# Reading a minibinder's interface with a LytTR family regulator

A phenylalanine juts from a strand of the target, a LytTR family transcriptional regulator from Carboxylicivirga. Along the same stretch of chain lie a tyrosine, an alanine, a serine and a histidine. An 87-residue minibinder meets this surface mainly through two strands and nearby loops.

Target sequence: MKKSTLILECQNQVQRIKCQHIVYLQYQQGAIRIWLNNNTQKQHSKSLRVVEQSLPDNFVKINRNVIINLHYLSAYFKTSQKVVLENGVEFDVSRRNASPLLGKILLLT

Starting binder: SAEELLRVAERGAAPIALMVNEDRVRITIYPPDGSVRGAASVTLPPEYAEALREVLRRHGIYRLGVAEPLSREEAVALVRDIIEAVQ

Co-folded model of the target and the binder:
Amino acid sequence: MKKSTLILECQNQVQRIKCQHIVYLQYQQGAIRIWLNNNTQKQHSKSLRVVEQSLPDNFVKINRNVIINLHYLSAYFKTSQKVVLENGVEFDVSRRNASPLLGKILLLT
Amino acid sequence: SAEELLRVAERGAAPIALMVNEDRVRITIYPPDGSVRGAASVTLPPEYAEALREVLRRHGIYRLGVAEPLSREEAVALVRDIIEAVQ
Repeated sequence: MKKSTLILECQNQVQRIKCQHIVYLQYQQGAIRIWLNNNTQKQHSKSLRVVEQSLPDNFVKINRNVIINLHYLSAYFKTSQKVVLENGVEFDVSRRNASPLLGKILLLT
Repeated sequence: SAEELLRVAERGAAPIALMVNEDRVRITIYPPDGSVRGAASVTLPPEYAEALREVLRRHGIYRLGVAEPLSREEAVALVRDIIEAVQ
């Protein structure tokens, strides 16, 4: 099932974030930071695993702490095992996520 | 811009990547040191996707979204063909 909106409930707040606006998600210091295509971020205290279940197929985990939106991928550097996003951010790709990432890139291109 | 792609290619062995999305096609070329700051890119409407894939295929590049290392001569030749294909 395709999901176009990420819904986050925390305490007495509900946030609705259009998935197409999400560039990447990063778990840091007990919280998920959600970086948007307007160079702002949202923050919530949820696990990456729980949020991952709510994301559509163009989102892919690339290491323990980061999920990227392939819509914003600029390049995957296979030799150095890193990704570069359109906003210039770089992330390392973990060993066990490298083959799934490559497979997803090839499927979507 | 296309001129920026050529400028980067002439600096030497430059990785290049092509990303195709439903709303756009984007080509990025990186300088020899792989620096993101020195990279150049061109974004085009999605109808250019097949022409650009053909250019890449002629140059032996079949994996989209993956940076392919090229010599200076290979990168310049590829970029010139890209420029011709989008005119």

All structures and changes in binding here are computed, and none has been checked by measurement. Each variant edits the best design so far and is compared with it. Among the residues discussed, those numbered below 70 are the binder's and the rest are the target's.

## 1. Position 65

The edit is G to W at position 65, a loop residue whose backbone hydrogen bonds to that of target Y76. If it is applied, predicted binding drops sharply, and we keep the starting design. The model cannot place the variant confidently. Such close backbone pairing probably leaves no room for tryptophan.

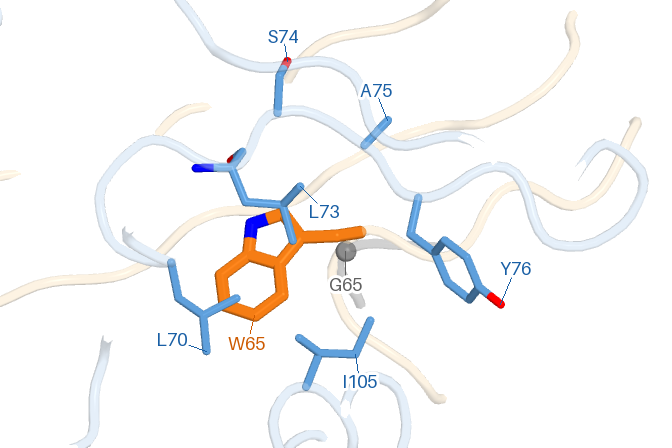
G to W at position 65 near target A75 and Y76, with the old side chain gray, the new one orange and target residues blue. These views use one predicted model apiece and draw its polar contacts as dashes; only those that persist from model to model count as bonds in the text.

## 2. Position 26

Next is R to K at position 26, on the second strand, where arginine rests against target E86. The model says this likely weakens binding greatly, so it is dropped. Lysine only grazes E86, and binder T28 loses its hydrogen bond to S74. Since the charge is unchanged, arginine's reach and flat tip may be what matters.

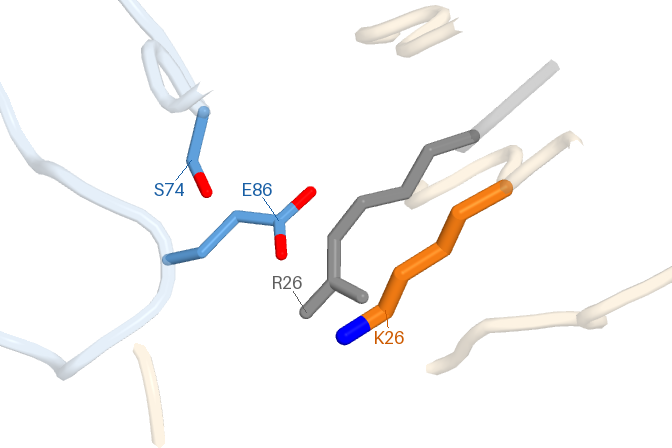
R to K at position 26, with target S74 and E86.

## 3. Positions 24, 64 and 67

This variant combines R to M at position 24, L to F at position 64 and A to K at position 67. R24 hydrogen bonds to target H71 and forms a salt bridge with E86, L64 touches T109, and A67 pairs with Y76's backbone while touching F77. The predicted verdict is far weaker binding, and we move on. No reliable pose emerges. Methionine cannot supply arginine's polar bonds, but any of the edits could be responsible.

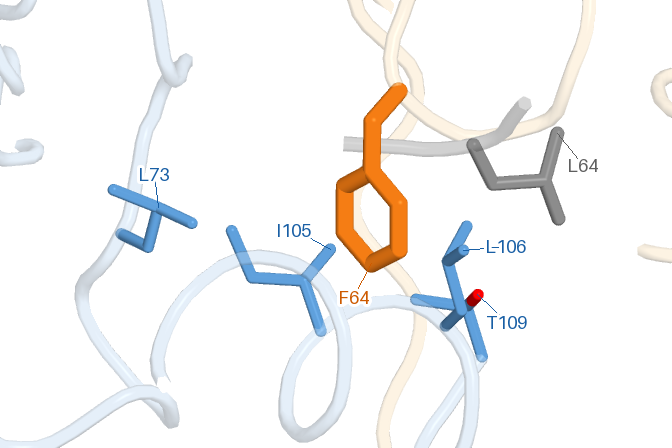
L to F at position 64, laid onto the earlier design's pose, near target L106 and T109.

## 4. Positions 17, 24 and 28

Here we have A to H at position 17, R to Q at position 24 and T to Y at position 28. A17, on the first strand, touches target A75, R24 holds H71 and E86, and T28 hydrogen bonds to S74. With these edits, computed binding falls steeply, and none is kept. The pose becomes uncertain, perhaps through crowding by the rings or loss of the salt bridge.

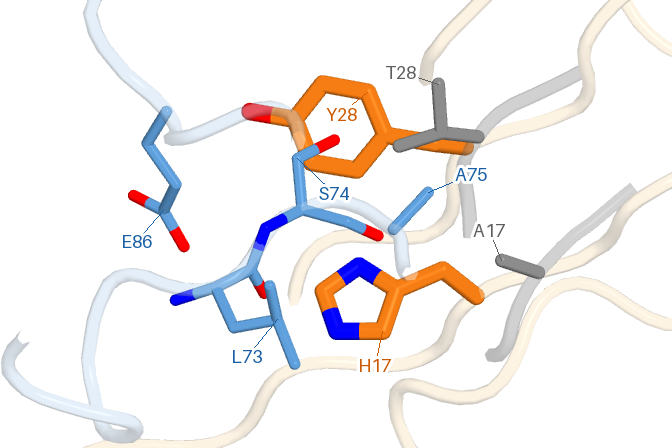
A to H at position 17 and T to Y at position 28, near target S74 and A75.

## 5. Positions 24, 26 and 36

The edits are R to S at position 24, R to Y at position 26 and V to L at position 36. Both arginines meet target E86, while loop residue V36 lies against V84, G88 and E90. According to the model, the set likely diminishes binding severely, so it is discarded. There is no dependable pose. Removing both positive charges near E86 is a plausible cause, though not an isolated one.

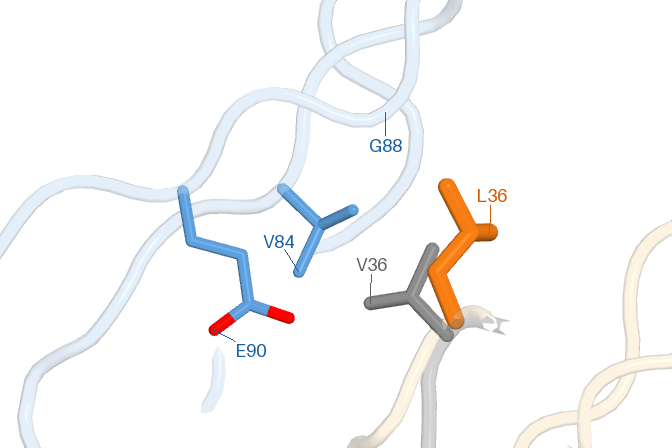
V to L at position 36, with target V84, G88 and E90.

## 6. Position 67

Now comes A to L at position 67, where alanine touches target F77 and its backbone bonds to Y76. This variant is expected to bind far worse, and alanine stays. The model finds no convincing placement, suggesting that a larger side chain prevents the backbones from meeting.

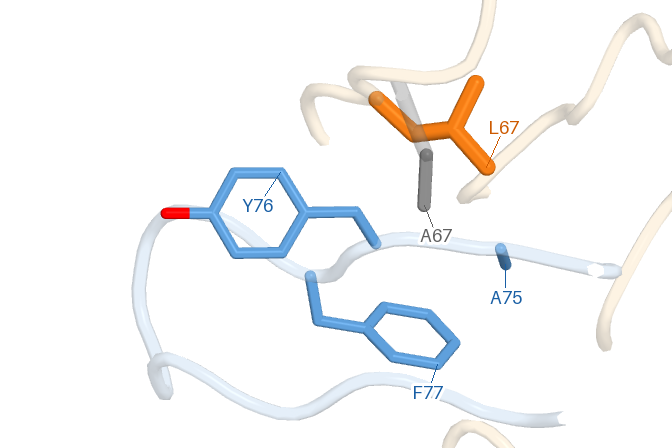
A to L at position 67, with target A75, Y76 and F77.

## 7. Position 28

The edit is T to D at position 28, on the second strand, where threonine hydrogen bonds to target S74. If it is made, predicted binding goes up, giving a new best design so far.

Aspartate itself hardly meets S74. Instead, binder R26 bonds to S74, N21 gains a bond to H71, and G34's backbone bonds to K82, while the Y30–S74 and R53–T109 bonds disappear. The benefit may come from this rearranged network.

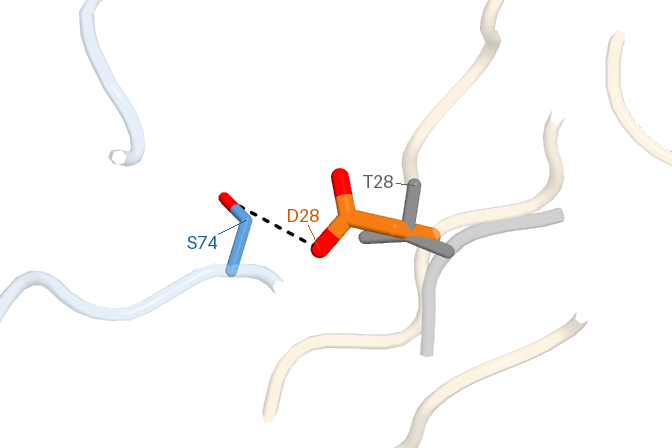
T to D at position 28, with target S74.

## 8. Position 30

Next is Y to F at position 30, a second-strand ring now lying against target A75, F77 and V84. The model suggests little effect on binding, so tyrosine remains. Phenylalanine touches the same residues, implying that the ring matters here and the hydroxyl adds little.

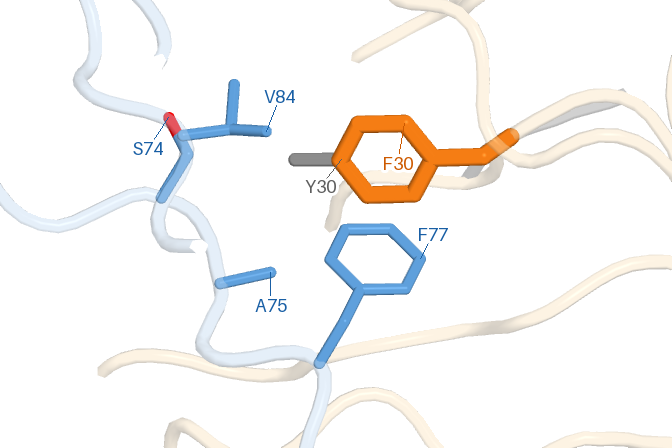
Y to F at position 30, with target A75, F77 and V84.

## 9. Positions 23, 24 and 64

This variant carries D to P at position 23, R to L at position 24 and L to F at position 64. Loop residue D23 brushes target H71, R24 bonds to H71 and E86, and L64 contacts T109. The forecast is much poorer binding, and the edits are abandoned. The pose is unresolved, as in every variant replacing R24, although that residue never changes alone.

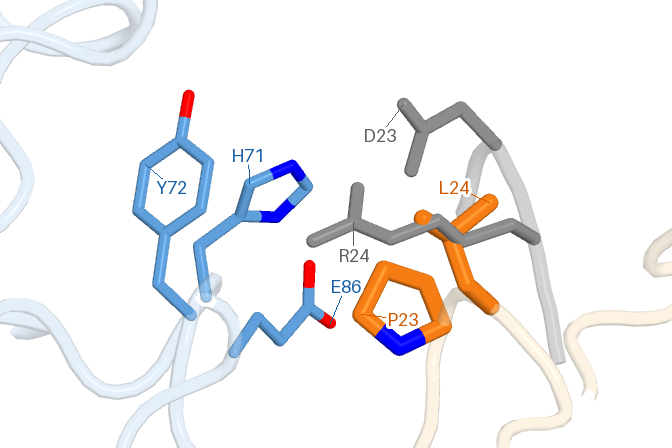
R to L at position 24 and D to P at position 23, laid onto the earlier design's pose, near target H71 and E86.

## 10. Positions 15, 30 and 36

The edits are P to Y at position 15, Y to W at position 30 and V to P at position 36. P15, on the first strand, touches target F77; Y30 covers A75, F77 and V84; and V36 meets V84 and E90. Applied together, they raise predicted binding and become the best design so far.

Y15 keeps F77, W30 also reaches S74, and P36 only skims E90. Binder A17 and M19 loosen from A75 and T109, respectively. More aromatic surface around F77 may help, but the credit belongs to the set.

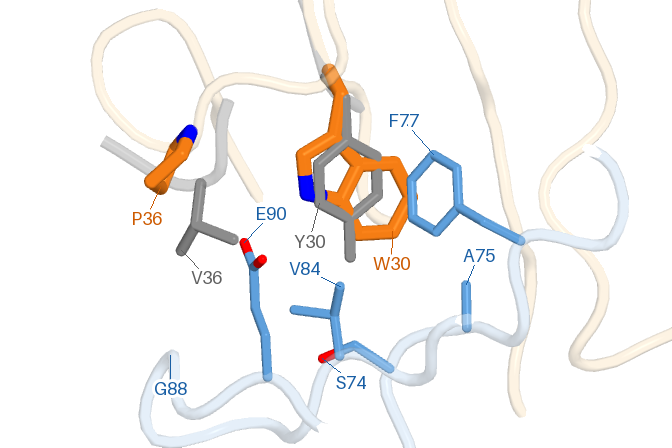
Y to W at position 30 and V to P at position 36, near target F77, V84 and E90.

## 11. Position 62

Here the edit is Y to K at position 62, a loop residue with no lasting target contact. By the model's account it likely diminishes binding, so it is left out. Lysine makes no stable contact either, and the contacts do not explain the loss.

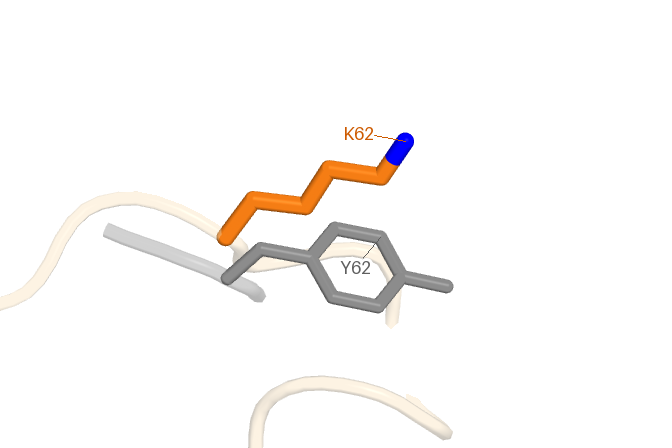
Y to K at position 62, with no target residue close enough to draw.

## 12. Positions 17, 20 and 26

This variant makes A to D at position 17, V to A at position 20 and R to K at position 26. A17 lightly touches target S74 and A75, V20 contacts T109, and R26 leans on E86. The prediction is far worse binding, and nothing carries forward. No trustworthy pose appears. The lysine edit was damaging alone earlier and may contribute again.

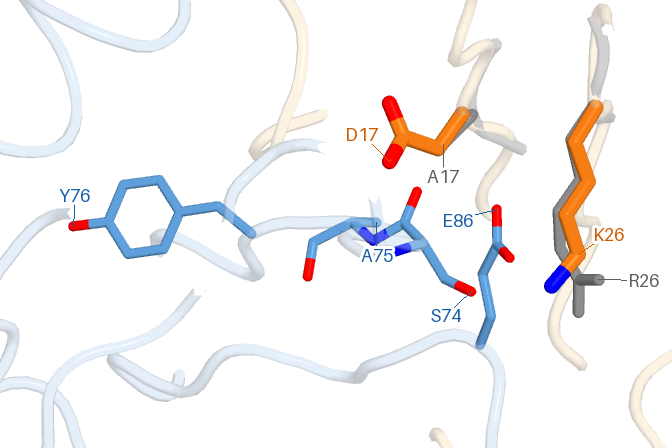
R to K at position 26 and A to D at position 17, laid onto the earlier design's pose, near target A75 and E86.

## 13. Positions 14, 30 and 56

The edits are A to P at position 14, W to F at position 30 and L to F at position 56. W30 touches target S74, A75, F77 and V84, while A14, in a loop, and L56, in the second helix, have no steady target contacts. With all three, computed binding rises, and this becomes the best design so far.

F30 keeps all but S74, and P14 and F56 still make no steady contact. Binder A17, D28 and P36 settle against A75, S74 and V84, respectively, while M19 leaves S74. A smaller ring might let its neighbours approach, though the other edits could act through the fold.

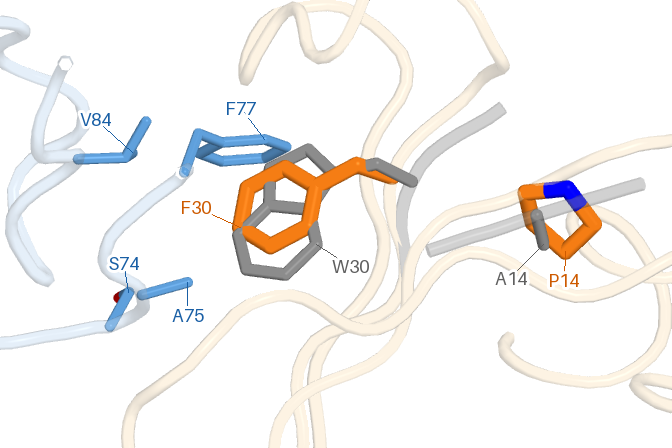
W to F at position 30 and A to P at position 14, with target A75, F77 and V84.

## 14. Position 26

Next is R to D at position 26, replacing the arginine beside target E86. The model indicates that binding likely suffers badly, so arginine stays. The variant has no well-defined pose. Aspartate lacks arginine's reach and probably also repels E86.

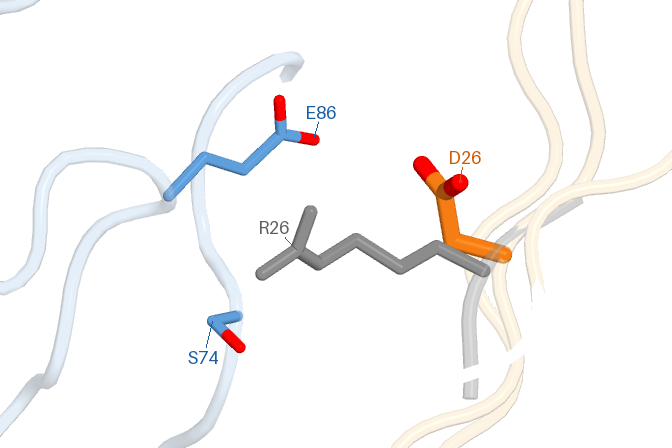
R to D at position 26, with target S74 and E86.

## 15. Position 17

Now consider A to Q at position 17, where alanine sits against target A75. This variant is predicted to bind much worse and is set aside. Glutamine touches S74 and A75 and even hydrogen bonds to S74's backbone. Those contacts do not explain the drop, but every larger residue tried here accompanies a loss, hinting at limited space.

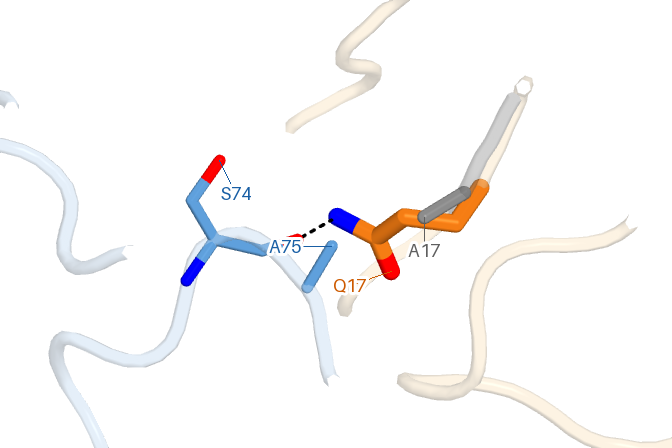
A to Q at position 17, with target S74 and A75.

## 16. Positions 30, 57 and 61

The edits are F to Y at position 30, R to E at position 57 and I to K at position 61. F30 covers target A75, F77 and V84; neither helix residue R57 nor loop residue I61 holds a target contact. If these are applied, predicted binding goes down, and we keep the previous design.

Y30 retains the ring's contacts and binder M19 regains S74, but D28 loses its hydrogen bond to S74 and P36 leaves G88. Tyrosine and phenylalanine were interchangeable earlier, so the other edits may be acting indirectly.

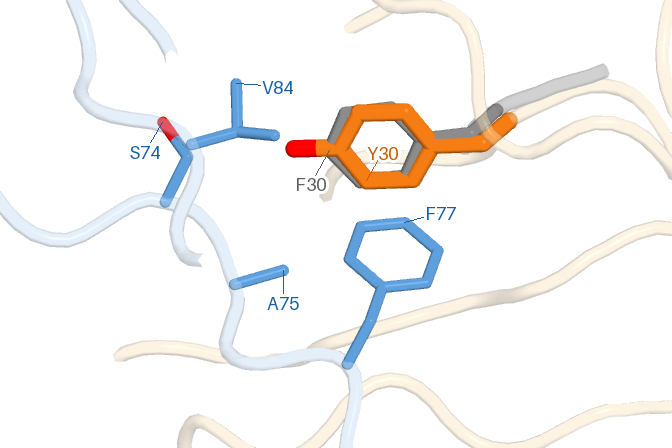
F to Y at position 30, with target A75, F77 and V84.

## 17. Position 34

The edit is G to F at position 34, a loop residue whose backbone bonds to target K82. In the model this likely reduces binding, so glycine is retained. Phenylalanine reaches F77, but the K82 bond vanishes and binder P36 loses V84, G88 and E90. The ring probably displaces the loop.

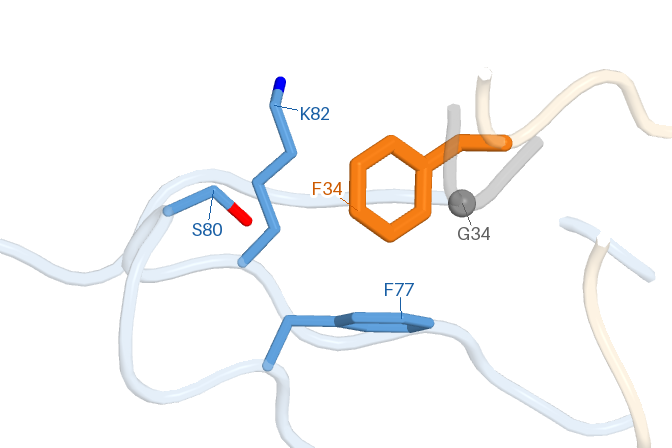
G to F at position 34, with target F77, S80 and K82.

## 18. Positions 26, 36 and 63

This variant combines R to H at position 26, P to K at position 36 and R to K at position 63. R26 touches target E86, P36 meets V84, G88 and E90, and loop residue R63 contacts L106 near the like-charged K78. The expected result is far weaker binding, and the set is rejected.

H26 and K63 preserve their contacts, while K36 loses E90 and bonds to S74. These changes hardly explain so large a loss, though it fits the other replacements of R26.

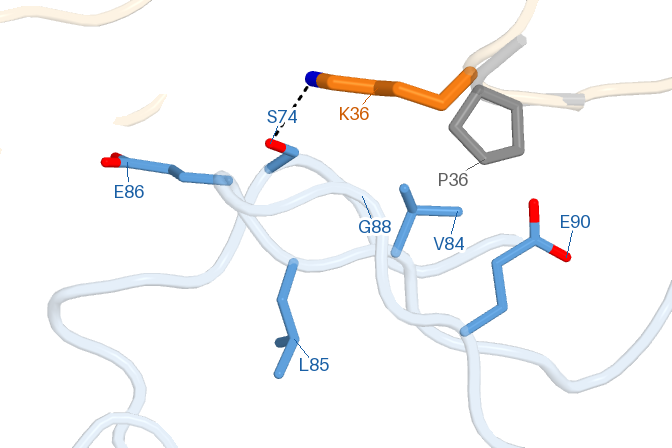
P to K at position 36, with target S74, V84, G88 and E90.

## What this target wants

The overall best is variant 13, predicted to bind far better than the start, with a confidently modelled interface. It carries P14, Y15, D28, F30, P36 and F56.

Final binder: SAEELLRVAERGAPYIALMVNEDRVRIDIFPPDGSPRGAASVTLPPEYAEALREVFRRHGIYRLGVAEPLSREEAVALVRDIIEAVQ

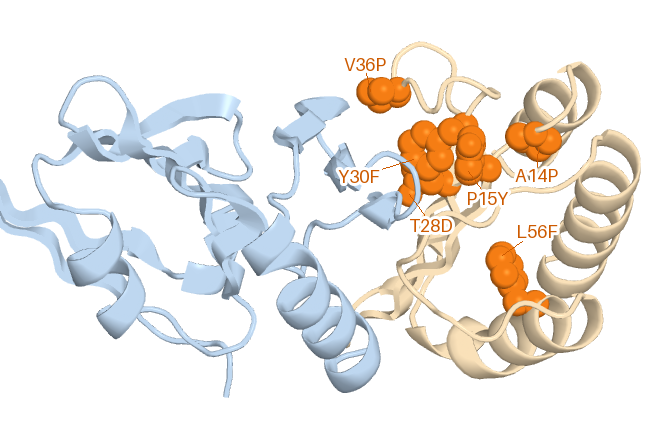
The final complex, with the target pale blue, the binder pale orange and side chains that differ from the start as orange spheres.

The predictions favor an aromatic ring at binder position 30 against target A75, F77 and V84, with Y15 also on F77 and P36 over V84, G88 and E90. On the polar side, they favor arginines at 24 and 26 beside E86, with R24 and N21 bonding to H71, and aspartate at 28 by S74. The evidence for R26 is more direct than for R24.

Where the chains come close, the predictions favor small residues: G65 and A67 for backbone pairing with Y76, A17 against A75, and G34 for its bond to K82. They argue against adding bulk at those positions, replacing either arginine, or assuming that a residue without target contacts, such as Y62, is free to change.